# A nanobody against a Brachybacterium PqqD family chaperone

The target, a PqqD family peptide modification chaperone from an unclassified Brachybacterium: MTRLRLARIVREVDGDDLWIGAVPHGPILHVEGAGAMVLAVLEGRDPLTVTDPAVGALREAPLPAPGDRPVLTAAQIVDALAADIPDLPEEADASIRDFLAQLRAAGILEVLVEADGGRA

The starting nanobody: QVQLQESGGGLVMTGGSLRLSCAVSGRIPSNAILAWFRQAPGKEREFVSGMVWSGWISYSADSVKDRFTISRDKTKNTVYLQMNSLKPEDTAVYYCAARVSDDADLSTDESDYDYWGQGTQVTVSS

Folding the sequences together gives this model.
Amino acid sequence: MTRLRLARIVREVDGDDLWIGAVPHGPILHVEGAGAMVLAVLEGRDPLTVTDPAVGALREAPLPAPGDRPVLTAAQIVDALAADIPDLPEEADASIRDFLAQLRAAGILEVLVEADGGRA
Amino acid sequence: QVQLQESGGGLVMTGGSLRLSCAVSGRIPSNAILAWFRQAPGKEREFVSGMVWSGWISYSADSVKDRFTISRDKTKNTVYLQMNSLKPEDTAVYYCAARVSDDADLSTDESDYDYWGQGTQVTVSS
Repeated sequence: MTRLRLARIVREVDGDDLWIGAVPHGPILHVEGAGAMVLAVLEGRDPLTVTDPAVGALREAPLPAPGDRPVLTAAQIVDALAADIPDLPEEADASIRDFLAQLRAAGILEVLVEADGGRA
Repeated sequence: QVQLQESGGGLVMTGGSLRLSCAVSGRIPSNAILAWFRQAPGKEREFVSGMVWSGWISYSADSVKDRFTISRDKTKNTVYLQMNSLKPEDTAVYYCAARVSDDADLSTDESDYDYWGQGTQVTVSS
């Protein structure tokens, strides 16, 4: 089971725009849609708090301290979103996994070594 | 098979704006990358801006990130490049490209793109 955690990153919210990048180098990504909710889960926040409904814009929140960043599997991230979104589409699992792979490739997520080896 | 057709190029004054369109024929997987490249006279073709077809991630070359915005409309099967604050150095043929791969890399290397349009000329005058 692959365990994932936010790497050392910068994140900026500007209205409805979410920008994120790995430190010290990496591409700056513009994140939209459900991606903001996935990032909230990776930050240990409630994904339903991503948007301020009174203003209709993304909510400012500080990044957690490095030692407070949760370690999650892709399945746990999917389950966290499914718990809060009653009509999650069937393709959401694949979309979330693709997004996590893209964040990992961009250096935004780090992988923690699995303790259980392969199996036959 | 994916086919790409650019449109919307033309002549524009420095400081002006232009919106390029790329009509996509065929089915596009949600993890596909759609990108714009450009080639100025006598120069190598270079990455401009890209996005994952799902719409969750976009990324741009540093030289244009404050001025150009990539987007898409799934219902029209179309990718756009909104170009603002245009400069003479933006003069180039602009190409739409698609990468359909299982690789998660958000590539800026033209050799990683499988499908290409024919290009549209953008000319920015002083």

The site paired a target strand (Leu29, His30, Val31), flanked by loop residues Ile28 and Glu32, with helical surface at Ala34, Gly35 and the stretch from Ala94 to Ala106. Numbering is sequential along each chain, with no antibody scheme applied. All structures and binding verdicts here were computed, and none was measured.

The nanobody's CDR2 ran along the strand, its Trp56 and Ser58 making backbone hydrogen bonds to target Glu32 and His30. CDR1 and CDR3 met the helix around target Asp98 and Gln102. Each mutant was built on the incumbent, the best design up to that point, and compared with it.

## The margins of the site

The first mutant combined S101G, D103S and D109S, at CDR3 positions with no consistent target contact. The prediction was that it may well bind more avidly, and it became the incumbent. The new residues made no consistent contact either, so the interface did not explain the gain. Shedding two carboxylates might have eased repulsion from this acidic target, or the loop might have settled differently.

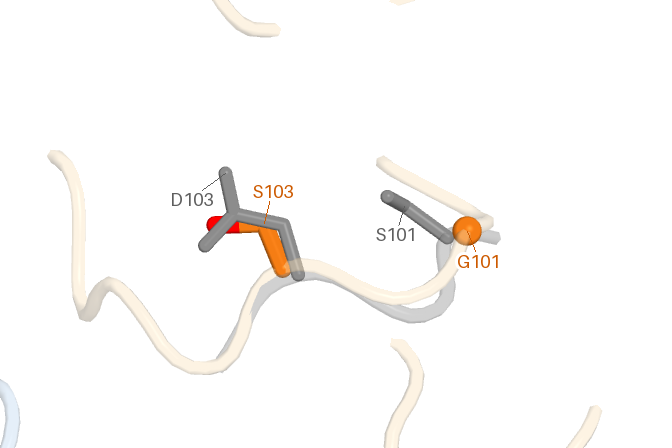
S101G and D103S, with no target residue near enough to draw; in the close-ups, old side chains are gray, new ones orange and target residues blue. Only one of the repeated predictions is pictured each time, with dashes for its possible hydrogen bonds; a bond that most other predictions lack is treated as absent in the text.

Next came N31D, G55Q and A104E. The binder's Asn31 had grazed target Asp98 and Gln102, Gly55 had brushed target Glu32, and Ala104 had rested against target Ala101 and Gln102. This mutant was flagged as probably far looser than the incumbent, which stayed. No reliable docking emerged. An acid beside target Asp98 and a long, charged side chain in place of a small packed one were both plausible liabilities.

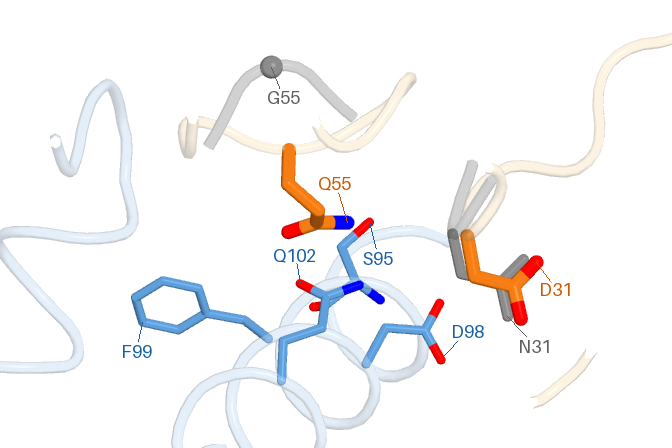
G55Q and N31D laid onto the earlier design's pose, with target Ser95, Asp98, Phe99 and Gln102.

## CDR2 along the target strand

I57V and L106S altered two aliphatic contacts. The binder's Ile57 had lain against target Leu29, Phe99 and Gln102, while Leu106 shared Leu29 and Gln102. The computed call was that binding was sharply down, and the pair was dropped. The complex could not be modelled with confidence. Both replacements removed nonpolar bulk around target Leu29, probably leaving that patch poorly covered.

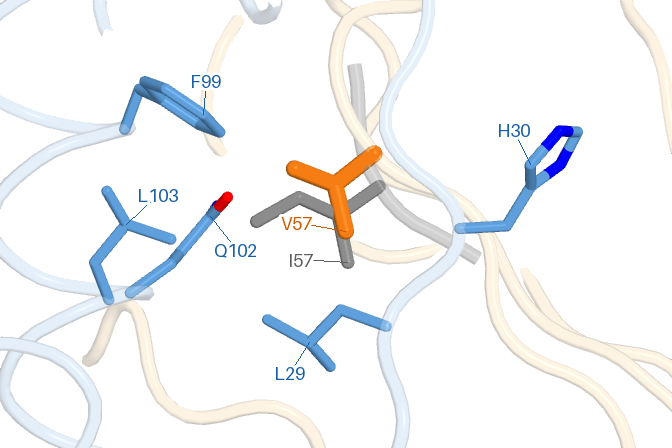
I57V with target Leu29, His30, Val31's neighbours Phe99 and Gln102, and Leu103.

G55N and S58G involved the glycine that brushed target Glu32 and the serine whose backbone bonded to target His30. Owing to this pair, the complex was predicted to weaken greatly, and the incumbent stood. No dependable pose was found. Glycine can make the same backbone bond, but its flexibility may have destabilized the strand pairing; the contribution of Asn55 could not be separated.

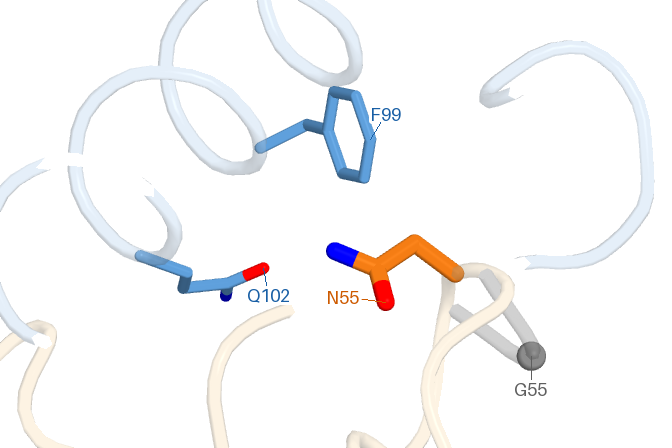
G55N laid onto the earlier design's pose, with target Phe99 and Gln102.

I57L and Y59E changed the binder's Ile57, still against target Leu29, Phe99 and Gln102, and Tyr59, which also leaned on Leu29. For predicted binding, the combination was strongly detrimental, and it was set aside. The binder had no well-defined placement. Exchanging an aromatic ring for a carboxylate beside a leucine looked the more disruptive change, though this mutant alone could not show that.

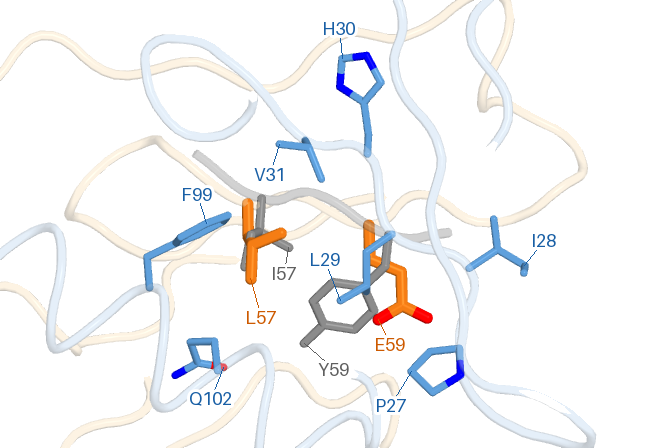
I57L and Y59E with the target segment from Pro27 to Val31, Phe99 and Gln102.

I57L then appeared with V52T, at a valine that had pressed against target Gln102. Relative to the incumbent, this pair was likely beneficial for binding, and both replacements were carried forward. Leu57 contacted target Leu29, Val31, Phe99 and Leu103, while Thr52 only grazed Gln102. Hydrogen bonds also appeared from binder Ser30 to target Asp98 and from binder Ser58 to target Glu32.

Leucine branches farther from the backbone than isoleucine, which may have let it reach deeper into the hydrophobic pocket between strand and helix, although Thr52 may share the credit. The result also cast suspicion on Glu59 in the preceding mutant.

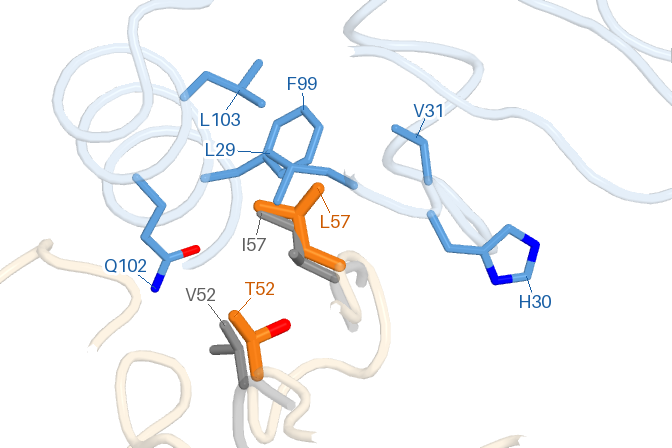
I57L and V52T with target Leu29, His30, Val31, Phe99, Gln102 and Leu103.

## The helix face

P29R in CDR1 and S54T in CDR2 replaced residues with no sustained target contact. With these, the model suggested, the binder may well hold the target more tightly, and the mutant became the incumbent. Arg29 made no lasting contact, and Thr54 just reached target Ser95. The binder's Asn31 gained hydrogen bonds involving backbone atoms with target Asp98 and Gln102, while the bond from binder Ser58 to target Glu32 disappeared. The benefit was probably indirect, perhaps a better-seated CDR1 or a more favorable overall charge.

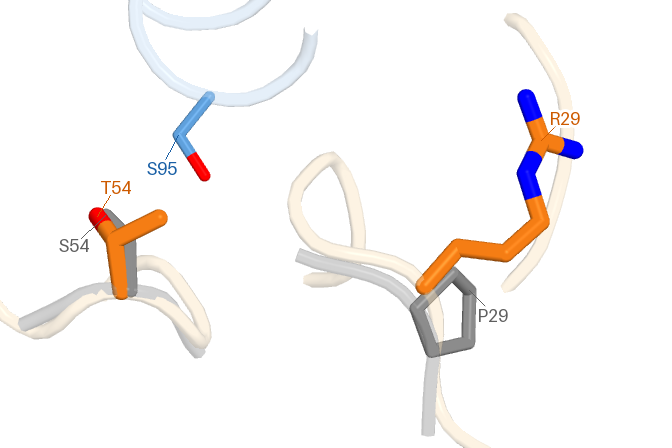
S54T and P29R with target Ser95.

T52V restored the original valine where threonine had grazed target Gln102, and A104G removed the methyl resting against target Ala101 and Gln102. Binding was flagged as probably much weaker, so neither was kept. Val52 again contacted Gln102 firmly, but Gly104 only skimmed target Ala101, Gln102 and Ala105, and binder Asn31 lost its bonds to Asp98 and Gln102. Since valine had served in earlier incumbents, the missing methyl and a floppier CDR3 were natural suspects, though the reversion may also have cost something.

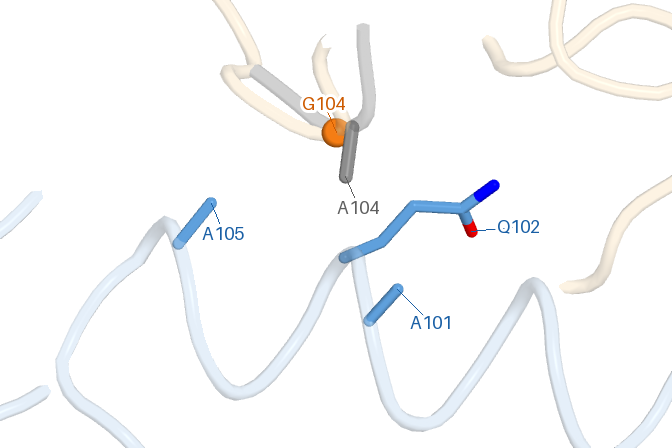
A104G with target Ala101, Gln102 and Ala105.

L57R came with D105G. The binder's Leu57 now sat among target Leu29, Phe99 and Leu103, and its Asp105 lightly touched target Ala105. The prediction put binding steeply down, leaving the incumbent in place. No credible docking was obtained. Burying a charged guanidinium among hydrocarbons would be costly and seemed the likelier cause, though Gly105 may also have loosened CDR3.

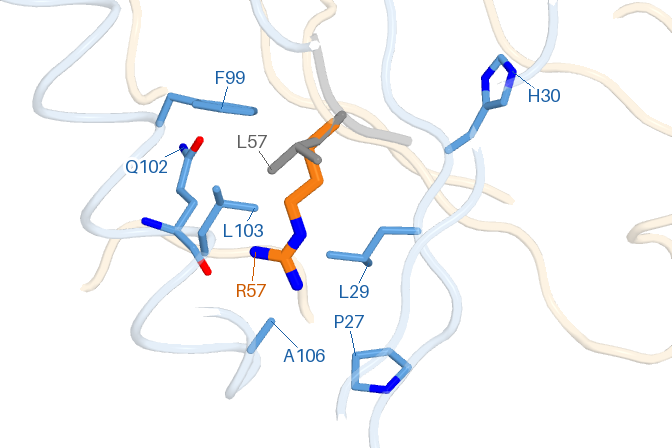
L57R laid onto the earlier design's pose, with target Pro27, Leu29, His30, Phe99, Gln102, Leu103 and Ala106.

S30L and L106D followed. The binder's Ser30 had contacted target Ser95 and hydrogen-bonded to Asp98, while Leu106 covered target Leu29 and Gln102. The modelled complex weakened severely, and the pair was discarded. Its geometry was too uncertain to read. Each replacement plausibly mismatched its surroundings, one removing a hydroxyl beside a carboxylate and the other putting a charge against a leucine.

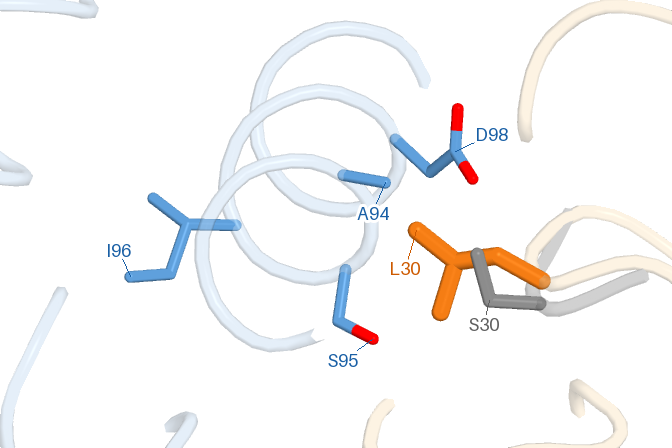
S30L laid onto the earlier design's pose, with target Ala94, Ser95, Ile96 and Asp98.

## CDR2 and its neighbours

T52K and W56Y paired a light contact on target Gln102 with a broad one. Besides its backbone bond to target Glu32, the binder's Trp56 had spread across target Ala34, Gly35, Ser95, Ile96 and Phe99. The pair was computed to be highly detrimental to binding and was not retained. No trustworthy pose remained. Tyrosine probably could not fill the indole's space, and lysine may have crowded the helix.

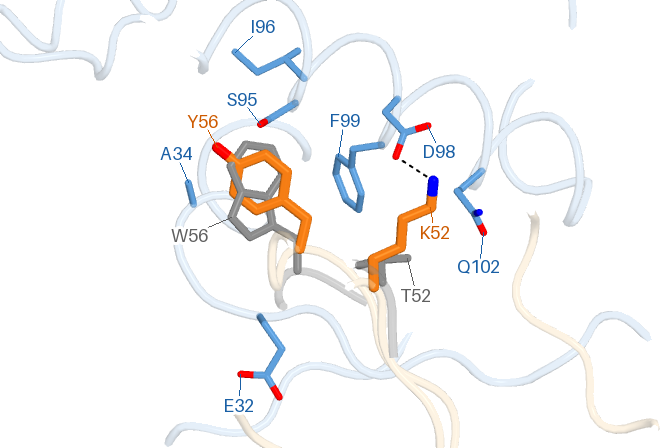
W56Y and T52K with target Glu32, Ala34, Ser95, Ile96, Asp98, Phe99 and Gln102.

S30P and S58T replaced the serines that bonded to target Asp98 and His30, respectively. These were judged likely to harm binding considerably, and the incumbent stayed. Thr58 preserved the backbone bond to His30. Pro30, however, only brushed target Ser95 and Asp98, its hydrogen bond gone, and binder Asn31 lost its bonds to Asp98 and Gln102. That pattern pointed toward proline, which offers neither a hydroxyl nor an amide hydrogen, without clearing threonine.

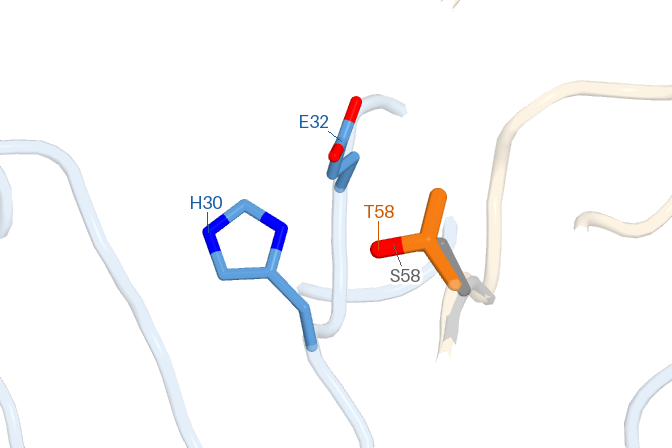
S58T with target His30 and Glu32.

L57V, S58F and Y59S rewrote three consecutive binder residues: the leucine in the pocket, the serine paired with target His30, and the tyrosine on target Leu29. The mutant was expected to bind far less avidly and was dropped. It could not be placed reliably. Shrinking both side chains that covered Leu29 probably undercut the packing, as suspected with the earlier Val57, and the bulky Phe58 may have added strain.

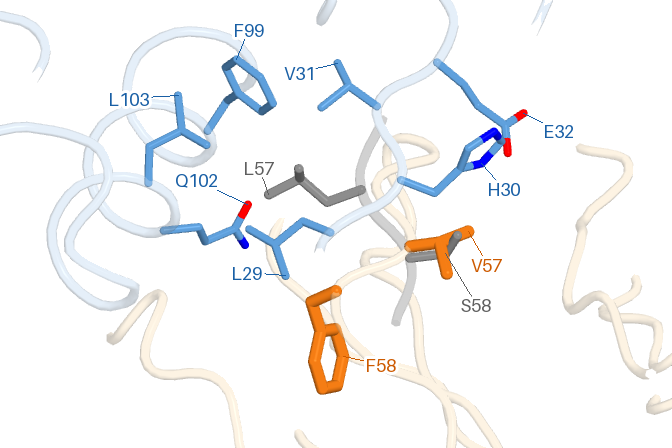
L57V and S58F laid onto the earlier design's pose, with target Leu29 through Glu32, Phe99, Gln102 and Leu103.

W56Y returned with Y59D, changing the indole that lay over target Gly35, Ile96 and Phe99 and the ring against target Leu29. The prediction flagged much looser binding, and the incumbent held. Again no convincing pose formed. This echoed the earlier mutants with Tyr56 or an acid at position 59, suggesting that both sites valued their original aromatics, although neither change was tested alone.

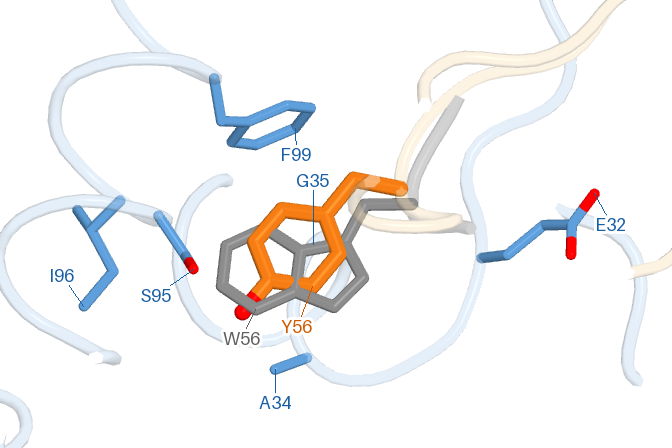
W56Y with target Glu32, Ala34, Gly35, Ser95, Ile96 and Phe99.

N31G and L57Y removed the asparagine engaged with target Asp98 and Gln102 and enlarged the leucine against target Leu29, Phe99 and Leu103. Computed binding fell heavily, and both were rejected. The model gave no settled arrangement. Tyrosine may have been too large and polar for the pocket, while glycine may have left CDR1 too mobile to hold the helix.

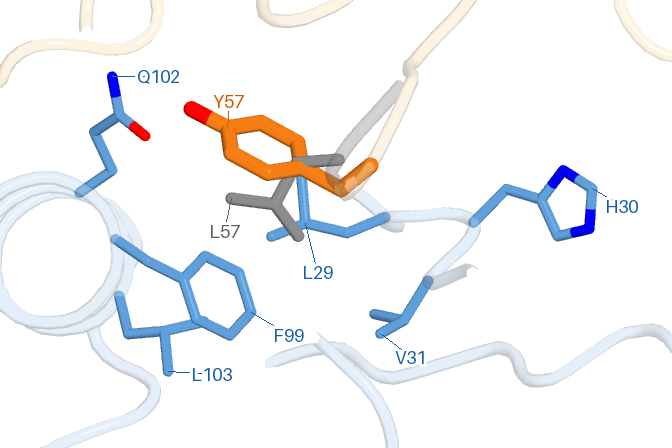
L57Y with target Leu29, His30, Val31, Phe99, Gln102 and Leu103.

G55D, Y59A and L106P changed the glycine near target Glu32 and two residues covering target Leu29, with binder Leu106 also reaching target Gln102. Together they were predicted to weaken the complex greatly, and none was adopted. Asp55 still brushed Glu32, Ala59 scarcely reached target Ile28 and Leu29, and Pro106 had no consistent contact. Binder Ala104 lost its packing against target Ala101 and Gln102, and binder Asn31 its bond to Gln102. Uncovering Leu29 and disturbing CDR3 seemed the likeliest causes.

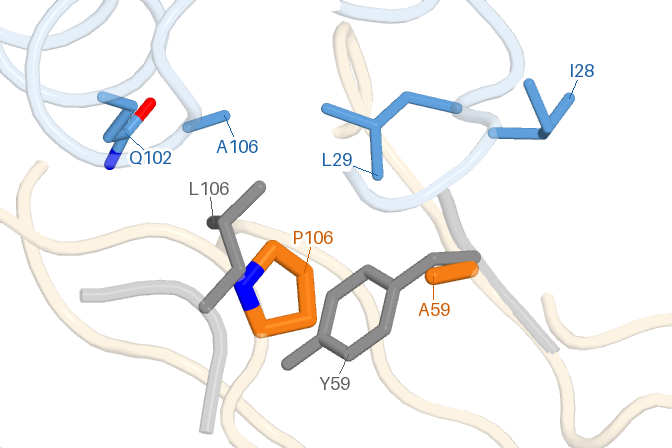
L106P and Y59A with target Ile28, Leu29, Gln102 and Ala106.

## The assembled interface

The best design carried P29R, V52T, S54T, I57L, S101G, D103S and D109S. It was predicted to bind far better than the starting nanobody, with a confidently modelled interface.

Its sequence: QVQLQESGGGLVMTGGSLRLSCAVSGRIRSNAILAWFRQAPGKEREFVSGMTWTGWLSYSADSVKDRFTISRDKTKNTVYLQMNSLKPEDTAVYYCAARVGDSADLSTSESDYDYWGQGTQVTVSS

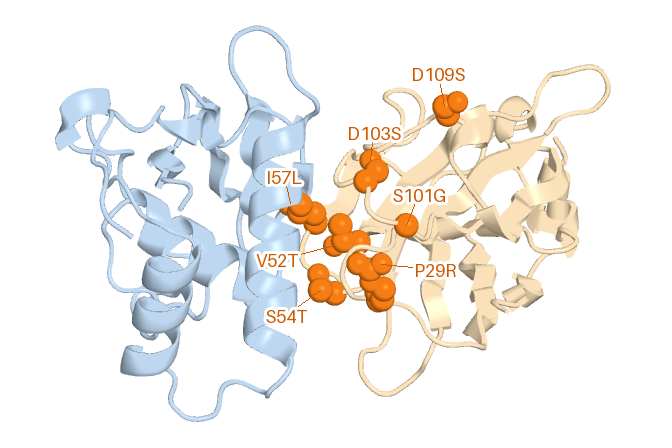
The whole final complex, with the target pale blue, the binder pale orange and side chains that differ from the start as orange spheres.

## What this target wants

The predictions favored a hydrophobic CDR2 held against the target strand by backbone bonds from binder positions 56 and 58 to target Glu32 and His30. They favored a broad tryptophan at 56, serine at 58, and leucine at 57 in the pocket formed by target Leu29, Phe99 and Leu103. Binder Tyr59 and Leu106 completed the nonpolar cover over target Leu29.

Along the helix, the models preferred small polar residues in CDR1, with Ser30 bonding to target Asp98 and Asn31 to Asp98 and Gln102. They also preferred a compact alanine at binder position 104, against target Ala101 and Gln102. Fewer acids in the noncontacting part of CDR3, Arg29, and threonines at 52 and 54 all accompanied predicted gains.

The predictions argued against charge or lost bulk at the hydrophobic contacts, tyrosine at binder positions 56 or 57, and glycine or proline at the residues gripping the strand and helix. Every mutant combined replacements, so these preferences remain inferences about individual positions.